Substitutions in a nanobody against an ASCH domain-containing protein

The surface this nanobody covers on its target, an ASCH domain-containing protein, joins a helical stretch to neighboring strands and a short piece of loop. The helical part offers lysines beside aliphatic side chains, and the strands offer a phenylalanine among charged residues.

Target sequence: MISTEEYKRTDAQPELYTLLSTGRVLHLTLKRKWFEMIAKGIKTEEYREIKPYWTKRFKNFLVEQPFDYIIFKNGYAKNCPEMKVELLGIEFGESKVEWSGEKQKCYVLKLGKILYCNALM

Starting nanobody: EVKLVESGGGLVQPGGSLRLSCAASGSLSSLEMVGWYRQTPGKQRDLVADILGEDLIDYGDSVKGRFTISRDNTKNTVYLQMNSLKPEDTAVYYCYGVTEGGRLYWGQGTQVTVSS

Backbone model:
């Protein structure tokens, strides 16, 4: 059996390997206000209630691959505004009123770089 | 840093019971989510049971009603009581935990074998 250390040292391409192995994408829909705030770099967190539906979805990312991407859409139409954002992590914390409209204990999705946005922002 | 160590696995006949323990080397209370996954060869890990916070418990569909998860923060231990065991429960059982900051820890796994 080839040692992991030796394989990694010689010919591994970490960026390509990571892309091939960690390409999970979370799809979320946002109201226009929150979508625009993220697109402008003002809002750097997104929030979801601690409820069975979200806990199940986020367990996949928390347990297996916590550094995936999010595709945010503003609406459901085929050509609605869309952006792809790095997901830096999912934490347990409180939502900010200025970024969610309320303060509550929730999943906190930490947002990174905006990789793509097709909206006029 | 947290280290998780499972114990209590073994061989059991169908209909039997086992109790798994997961000892944490740090404070178990620093883990916001704790629980158990299992894996059979060639398959993905499946949720068995977990606890979010103090009392938000989830079970996998195939074990609901037969398995009970609990945590004891004073003993830094998570327990999984497994009753009415079936051959389909044969797997490696992994303890896991997630901190408030989203950091994931896994145990080494313990084998449970239910043979007819």
């Amino acid at each position: 059996m080839i040692s992991t250390e030796e394989y990694k040292r010689t010919d591994a391409q970490p960026e390509l390997y990571t892309l091939l192995s960690t390409g999970r994408v979370l799809h979320l829909t946002l109201k226009r206000k929150w979508f625009e705030m993220i697109a402008k770099g003002i809002k750097t967190e997104e929030y979801r209630e601690i409820k069975p539906y979200w806990t199940k979805r986020f367990k996949n990312f928390l347990v297996e691959q916590p550094f995936d991407y999010i595709i945010f859409k503003n609406g459901y139409a085929k050509n609605c505004p869309e952006m792809k954002v790095e997901l830096l992590g999912i934490e347990f914390g409180e939502s900010k009123v200025e970024w969610s409209g309320e303060k509550q204990k929730c999943y906190v999705l930490k947002l990174g770089k905006i990789l793509y946005c097709n909206a006029l922002m | 840093e947290v280290k998780l160590v499972e114990s209590g696995g073994g061989l059991v006949q169908p209909g039997g019971s086992l109790r798994l323990s997961c000892a944490a080397s740090g404070s178990l209370s620093s883990l916001e989510m704790v629980g158990w996954y299992r894996q059979t060869p060639g398959k993905q890990r499946d949720l068995v049971a977990d606890i979010l916070g103090e009392d938000l418990i989830d079970y996998g569909d195939s074990v609901k009603g037969r398995f009970t998860i609990s945590r004891d923060n004073t003993k830094n231990t998570v327990y999984l009581q497994m009753n009415s065991l079936k051959p389909e429960d044969t797997a490696v059982y992994y303890c896991y935990g997630v901190t408030e900051g989203g950091r994931l820890y896994w145990g080494q796994g313990t084998q449970v074998t239910v043979s007819s």

Numbering runs sequentially along each chain and follows no antibody scheme. At the start, binder D50 and D58 form salt bridges with target K59, while binder Y37, Y96, L104 and W106 gather around target V63. On the strands, binder E32, L52 and E100 rest against target F92.

All structures and binding outcomes here are computed predictions, and none is measured. Each variant is made from the best design so far, called the reference, and compared with it. Substitutions are always in the binder.

1. Given E32D, predicted binding to the target drops sharply. In the reference, E32 in CDR1 lies against target F92 and forms a salt bridge with target K105, but with aspartate the model finds no reliable placement for the binder. The charge is unchanged and the side chain is one methylene shorter, so reach probably matters here.

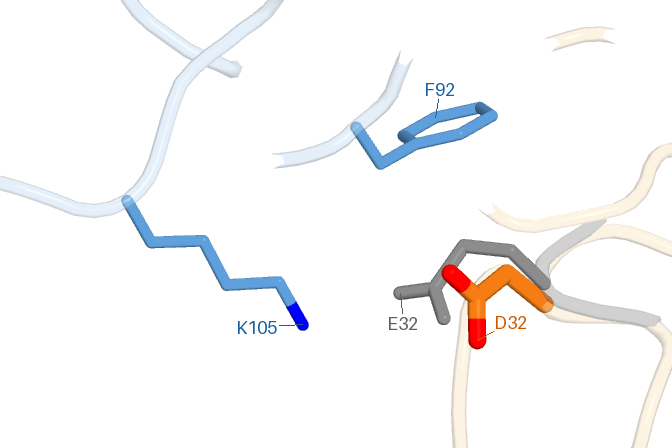
E32D laid onto the reference pose near target F92 and K105, with the old side chain gray, the new one orange and target residues blue. Each close-up shows one of several predicted models, with close polar atoms joined by dashes; some don't hold up in repeat predictions, and the text doesn't count them.

2. All told, the E32W+V98L variant is predicted to bind far more weakly. Tryptophan removes the charge that pairs with target K105, and leucine reshapes the CDR3 side chain that meets target L62. No trustworthy complex emerges, and the loss cannot be assigned to either substitution alone.

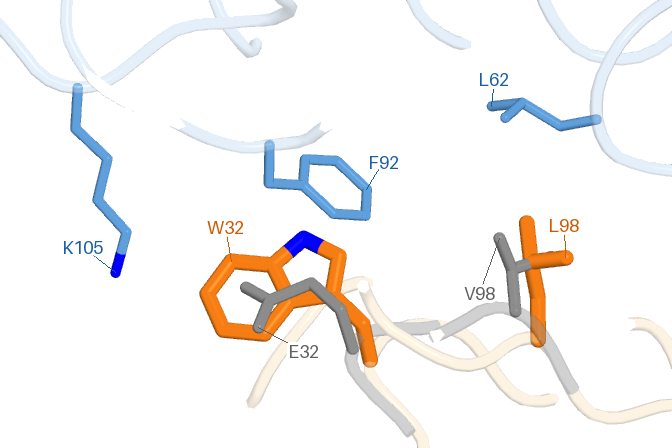
E32W+V98L with target L62, F92 and K105.

3. After G101K, the binder shows a predicted gain in affinity over the reference. G101 in CDR3 only grazes target I90 and E91, whereas lysine lies against E91. A long, positive side chain plausibly suits this acidic spot on the strand. G101K is carried forward.

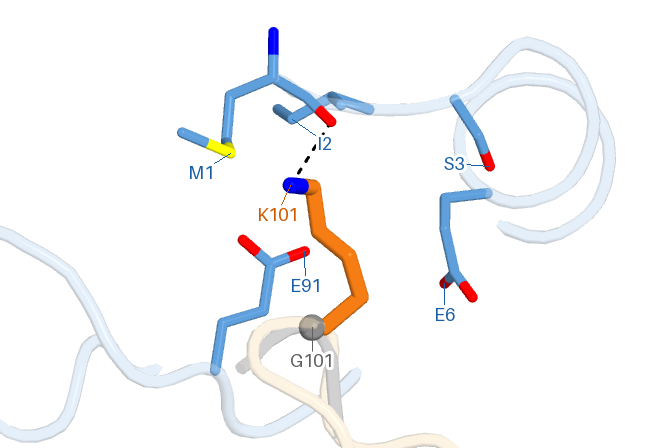
G101K, with the old binder laid onto the new pose, near target M1, I2, S3, E6 and E91.

4. Modelled binding, given E100R+L104P, stays about level. R100 keeps the backbone hydrogen bond to target F92 but gives up the packing that glutamate has there. Proline only skims target L62 and V63, where leucine sits against V63, and binder Y37 loses a hydrogen bond to target E64. The contacts do not explain why these losses cost so little, and the reference is unchanged.

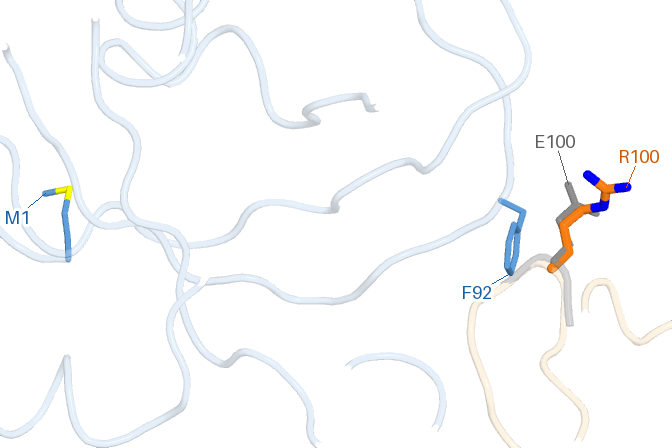
E100R with target M1 and F92.

5. The Y96Q variant is expected to bind the target much more weakly. Y96 in CDR3 belongs to the cluster around target V63, and with glutamine the binder's position becomes uncertain. A flexible, polar amide is probably a poor replacement for a broad ring against this hydrophobic residue.

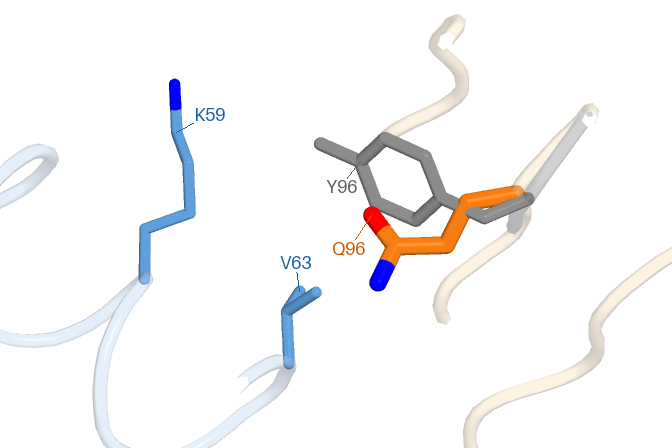
Y96Q laid onto the reference pose, beside target K59 and V63.

6. After E32L+E100G, the binder shows a large loss in computed affinity. Both glutamates lie against target F92 in the reference, and the variant has no dependable pose to inspect. Leucine cannot pair with target K105, and glycine may loosen the backbone that hydrogen-bonds to F92. Either or both could be responsible.

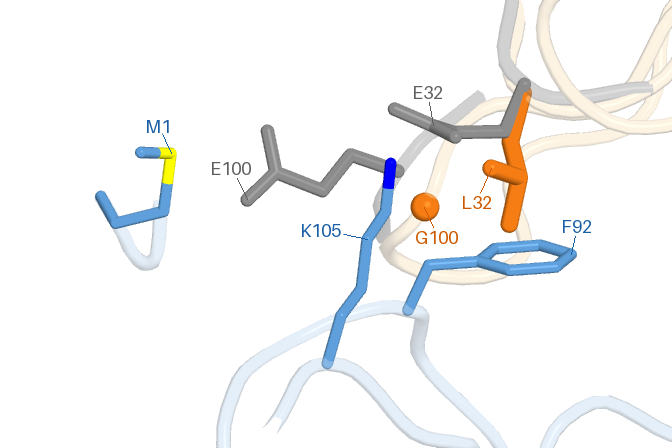
E32L+E100G laid onto the reference pose, with target M1, F92 and K105.

7. Given Y96W, predicted binding holds roughly steady. Tryptophan covers target V63 as tyrosine does, and binder L47 gains contact with target K59. Set beside Y96Q, this suggests that the position needs an aromatic surface more than it needs tyrosine in particular. The reference keeps Y96.

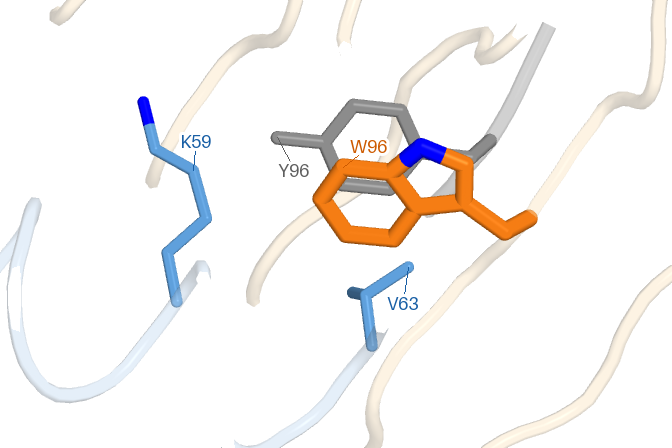
Y96W with target K59 and V63.

8. Overall, the G102R variant binds far more weakly in the prediction. G102 in CDR3 makes only glancing contact with target L62 and I90, and with arginine the model cannot settle on an arrangement. There may be little room for a side chain, or the loop may need a backbone shape that glycine adopts easily.

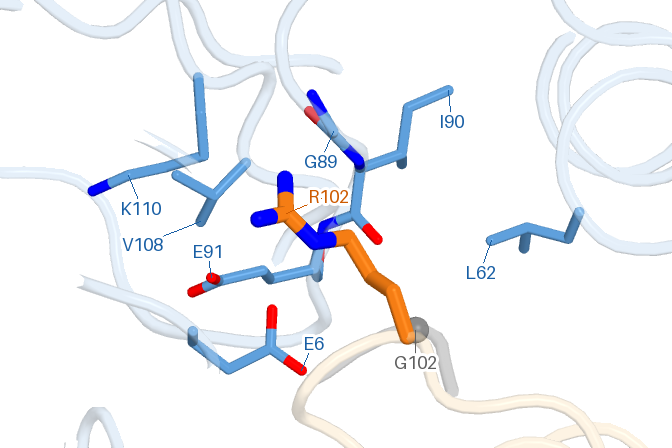
G102R laid onto the reference pose, among target residues including L62, I90 and E91.

9. After L56F, expected affinity is about on a par with the reference. L56 in CDR2 just reaches target I50, while phenylalanine rests on target P52 and T55. Added packing on this flank thus brings no clear benefit, and leucine stays.

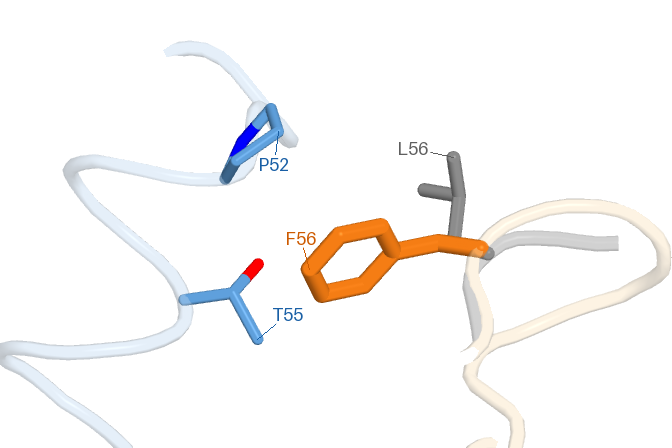
L56F, with the old binder laid onto the new pose, beside target P52 and T55.

10. Computed binding, given D50Q, falls steeply. D50 in CDR2 both touches target K59 and forms a salt bridge with it, and the glutamine variant yields no convincing complex. A neutral amide can make hydrogen bonds but cannot offset the lysine's charge, so the acid appears important even with binder D58 still present. The extra length may also hurt.

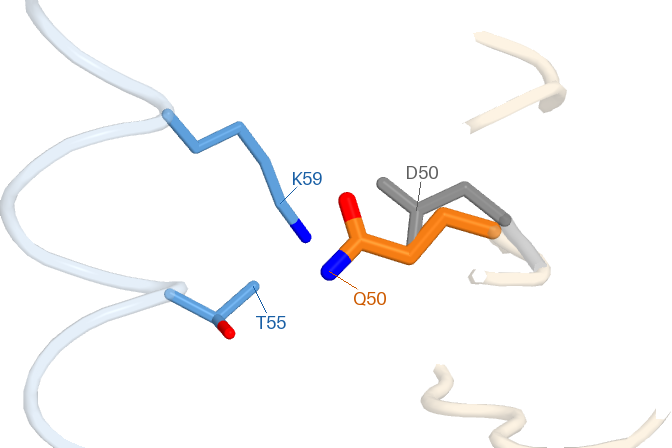
D50Q laid onto the reference pose, with target T55 and K59.

11. All told, the Y96V+L104F variant is predicted to bind much more weakly. Both original side chains press on target V63, and shrinking one while enlarging the other leaves the binder without a reliable pose. Loss of the ring at position 96 would fit the earlier variants, but L104F may contribute too.

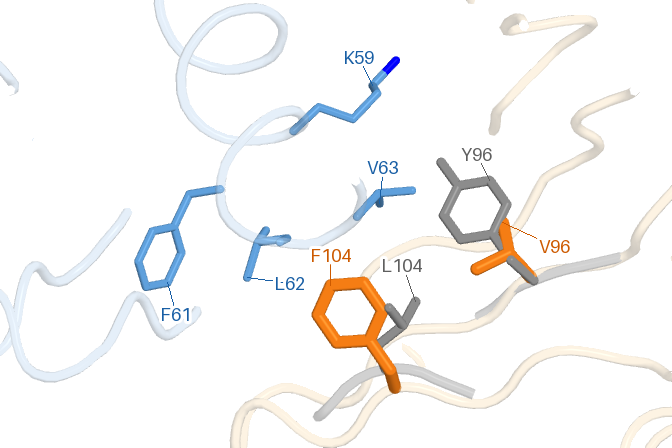
Y96V+L104F laid onto the reference pose, with target K59, F61, L62 and V63.

12. After K101Y, the binder shows a loss in predicted affinity relative to the reference. Lysine lies along target E91, whereas tyrosine only brushes target I90 and E91, and binder E100 loses its packing against target F92. The advantage of lysine therefore seems to come from charge and flexibility more than from size.

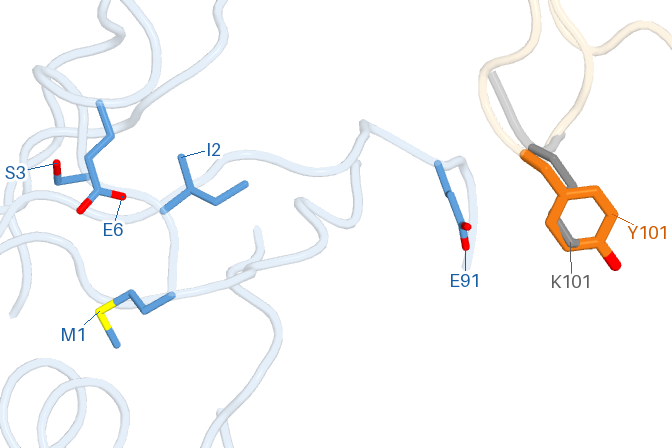
K101Y with target M1, I2, S3, E6 and E91.

13. Given T99K, modelled binding drops a long way. T99 in CDR3 has only marginal contact with target F92, and the lysine variant cannot be placed with confidence. So slight a contact does not explain the result, though threonine may help shape the loop.

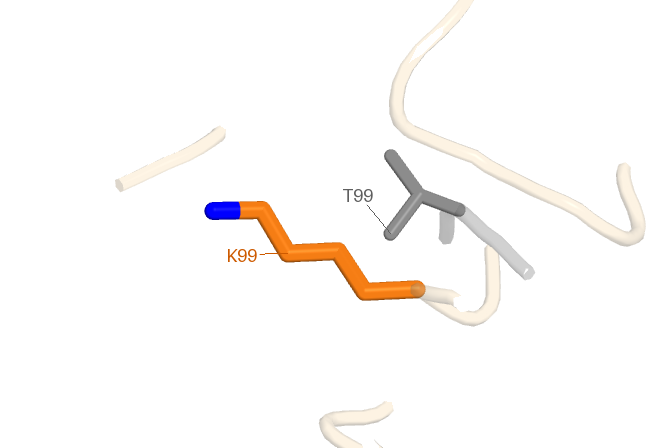
T99K, with no target residue close enough to be drawn.

14. The V98I variant is expected to bind the target more strongly. Valine and isoleucine both sit against target L62, so the partner is unchanged. Isoleucine keeps the branch next to the backbone and adds one carbon, which may fill this hydrophobic space more snugly. V98I joins G101K in the reference.

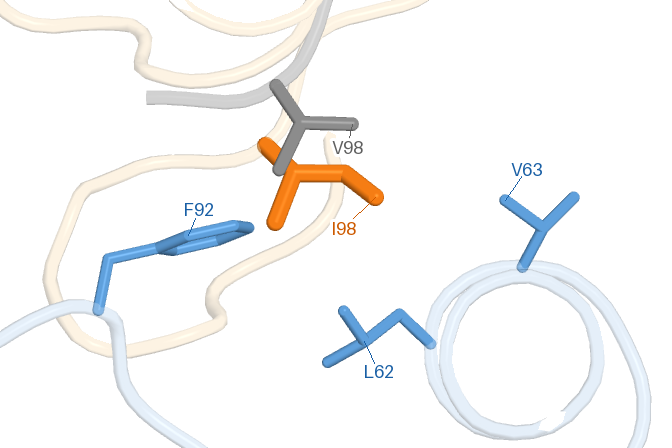
V98I with target L62, V63 and F92.

15. After G102L, the binder shows a large predicted loss in affinity. Leucine settles against target L62, I90 and Y107, where glycine makes little contact, but the binder shifts. Binder M33 gains contact with target T55, while the salt bridges from binder E32, D58 and K101 to target K105, K59 and E91, respectively, disappear. Together with G102R, this suggests that bulk here is incompatible with the reference pose.

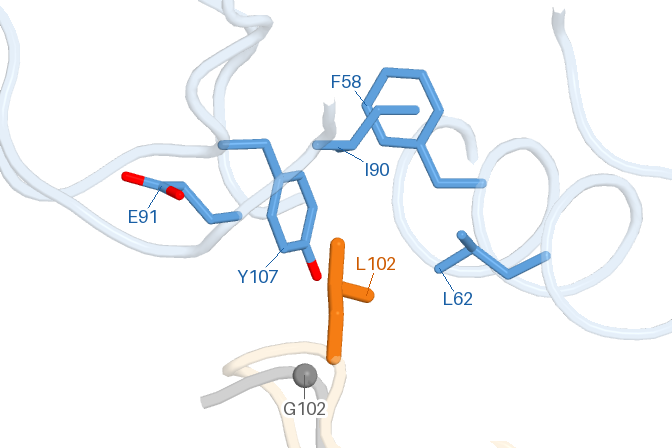
G102L, with the old binder laid onto the new pose, among target F58, L62, I90, E91 and Y107.

16. Predicted binding, given S30R+L52V, rises. Position 30 in CDR1 has no lasting target contact before or after. In CDR2, L52 rests on target F92, whereas valine only skims target I50, T55, F92 and Y107. Binder M33 moves from target K59 to F92, and binder Y37 and L56 gain packing against target E64 and I50, respectively. The smaller valine may let its neighbors settle, but neither substitution is tested alone. Both are carried forward.

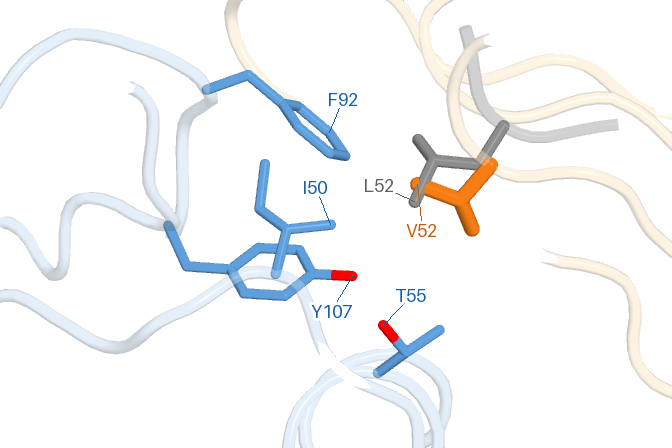
L52V with target I50, T55, F92 and Y107.

17. Overall, the E100Y variant is computed to bind far more weakly. Tyrosine spreads over target F92, G93 and K105, and binder V52 and I98 also gain contact with F92. However, the backbone hydrogen bond to F92 passes from binder position 100 to K101, which loses its packing and salt bridge with target E91. CDR3 appears to slip along the strand, at a cost that the added packing does not repay.

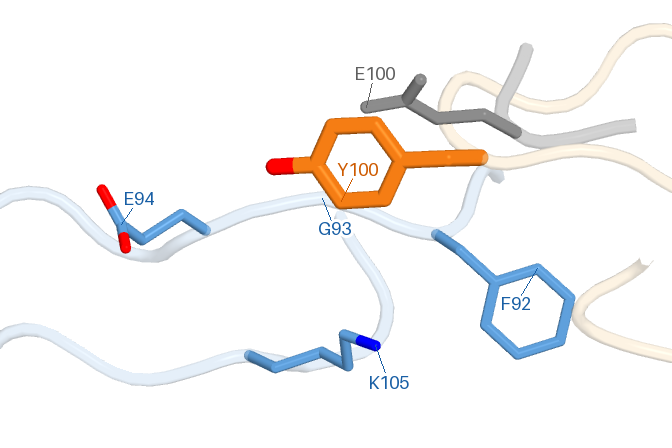
E100Y with target F92, G93, E94 and K105.

The best design is variant 16, which carries S30R+L52V+V98I+G101K. It is predicted to bind far better than the starting nanobody, with moderate confidence in the modelled interface.

Final nanobody: EVKLVESGGGLVQPGGSLRLSCAASGSLSRLEMVGWYRQTPGKQRDLVADIVGEDLIDYGDSVKGRFTISRDNTKNTVYLQMNSLKPEDTAVYYCYGITEKGRLYWGQGTQVTVSS

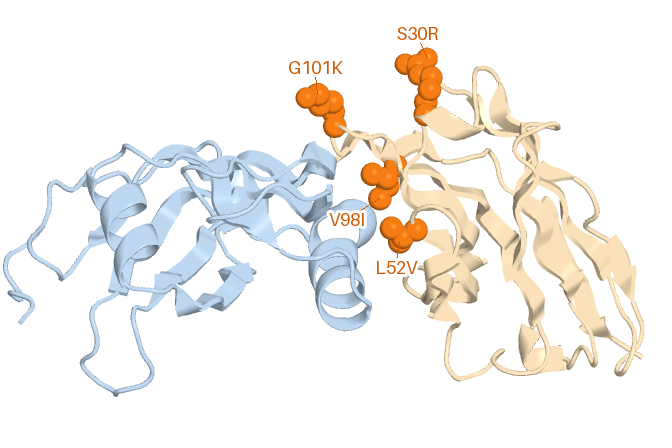
The whole final complex, with the target pale blue, the binder pale orange and the side chains that differ from the start as orange spheres.

The predictions favor a binder that matches the target's charges around its hydrophobic patches. Binder D50 and D58 pair with target K59, binder E32 with target K105, and binder K101 with target E91. They favor the full length of glutamate at 32, an acid at 50 and a long, positive side chain at 101.

On the helical surface, target V63 is covered by binder Y37, L104, W106 and an aromatic residue at 96, while target L62 is better served by isoleucine than valine at 98. On the strand, target F92 takes packing from binder E32, M33 and E100, plus a backbone hydrogen bond from position 100. Binder R30 and V52 are favored as a pair.

The predictions argue against bulk at binder position 102, lysine at 99, and tyrosine at 100 or 101. Above all, they disfavor extra packing that displaces CDR3 or gives up the salt bridges.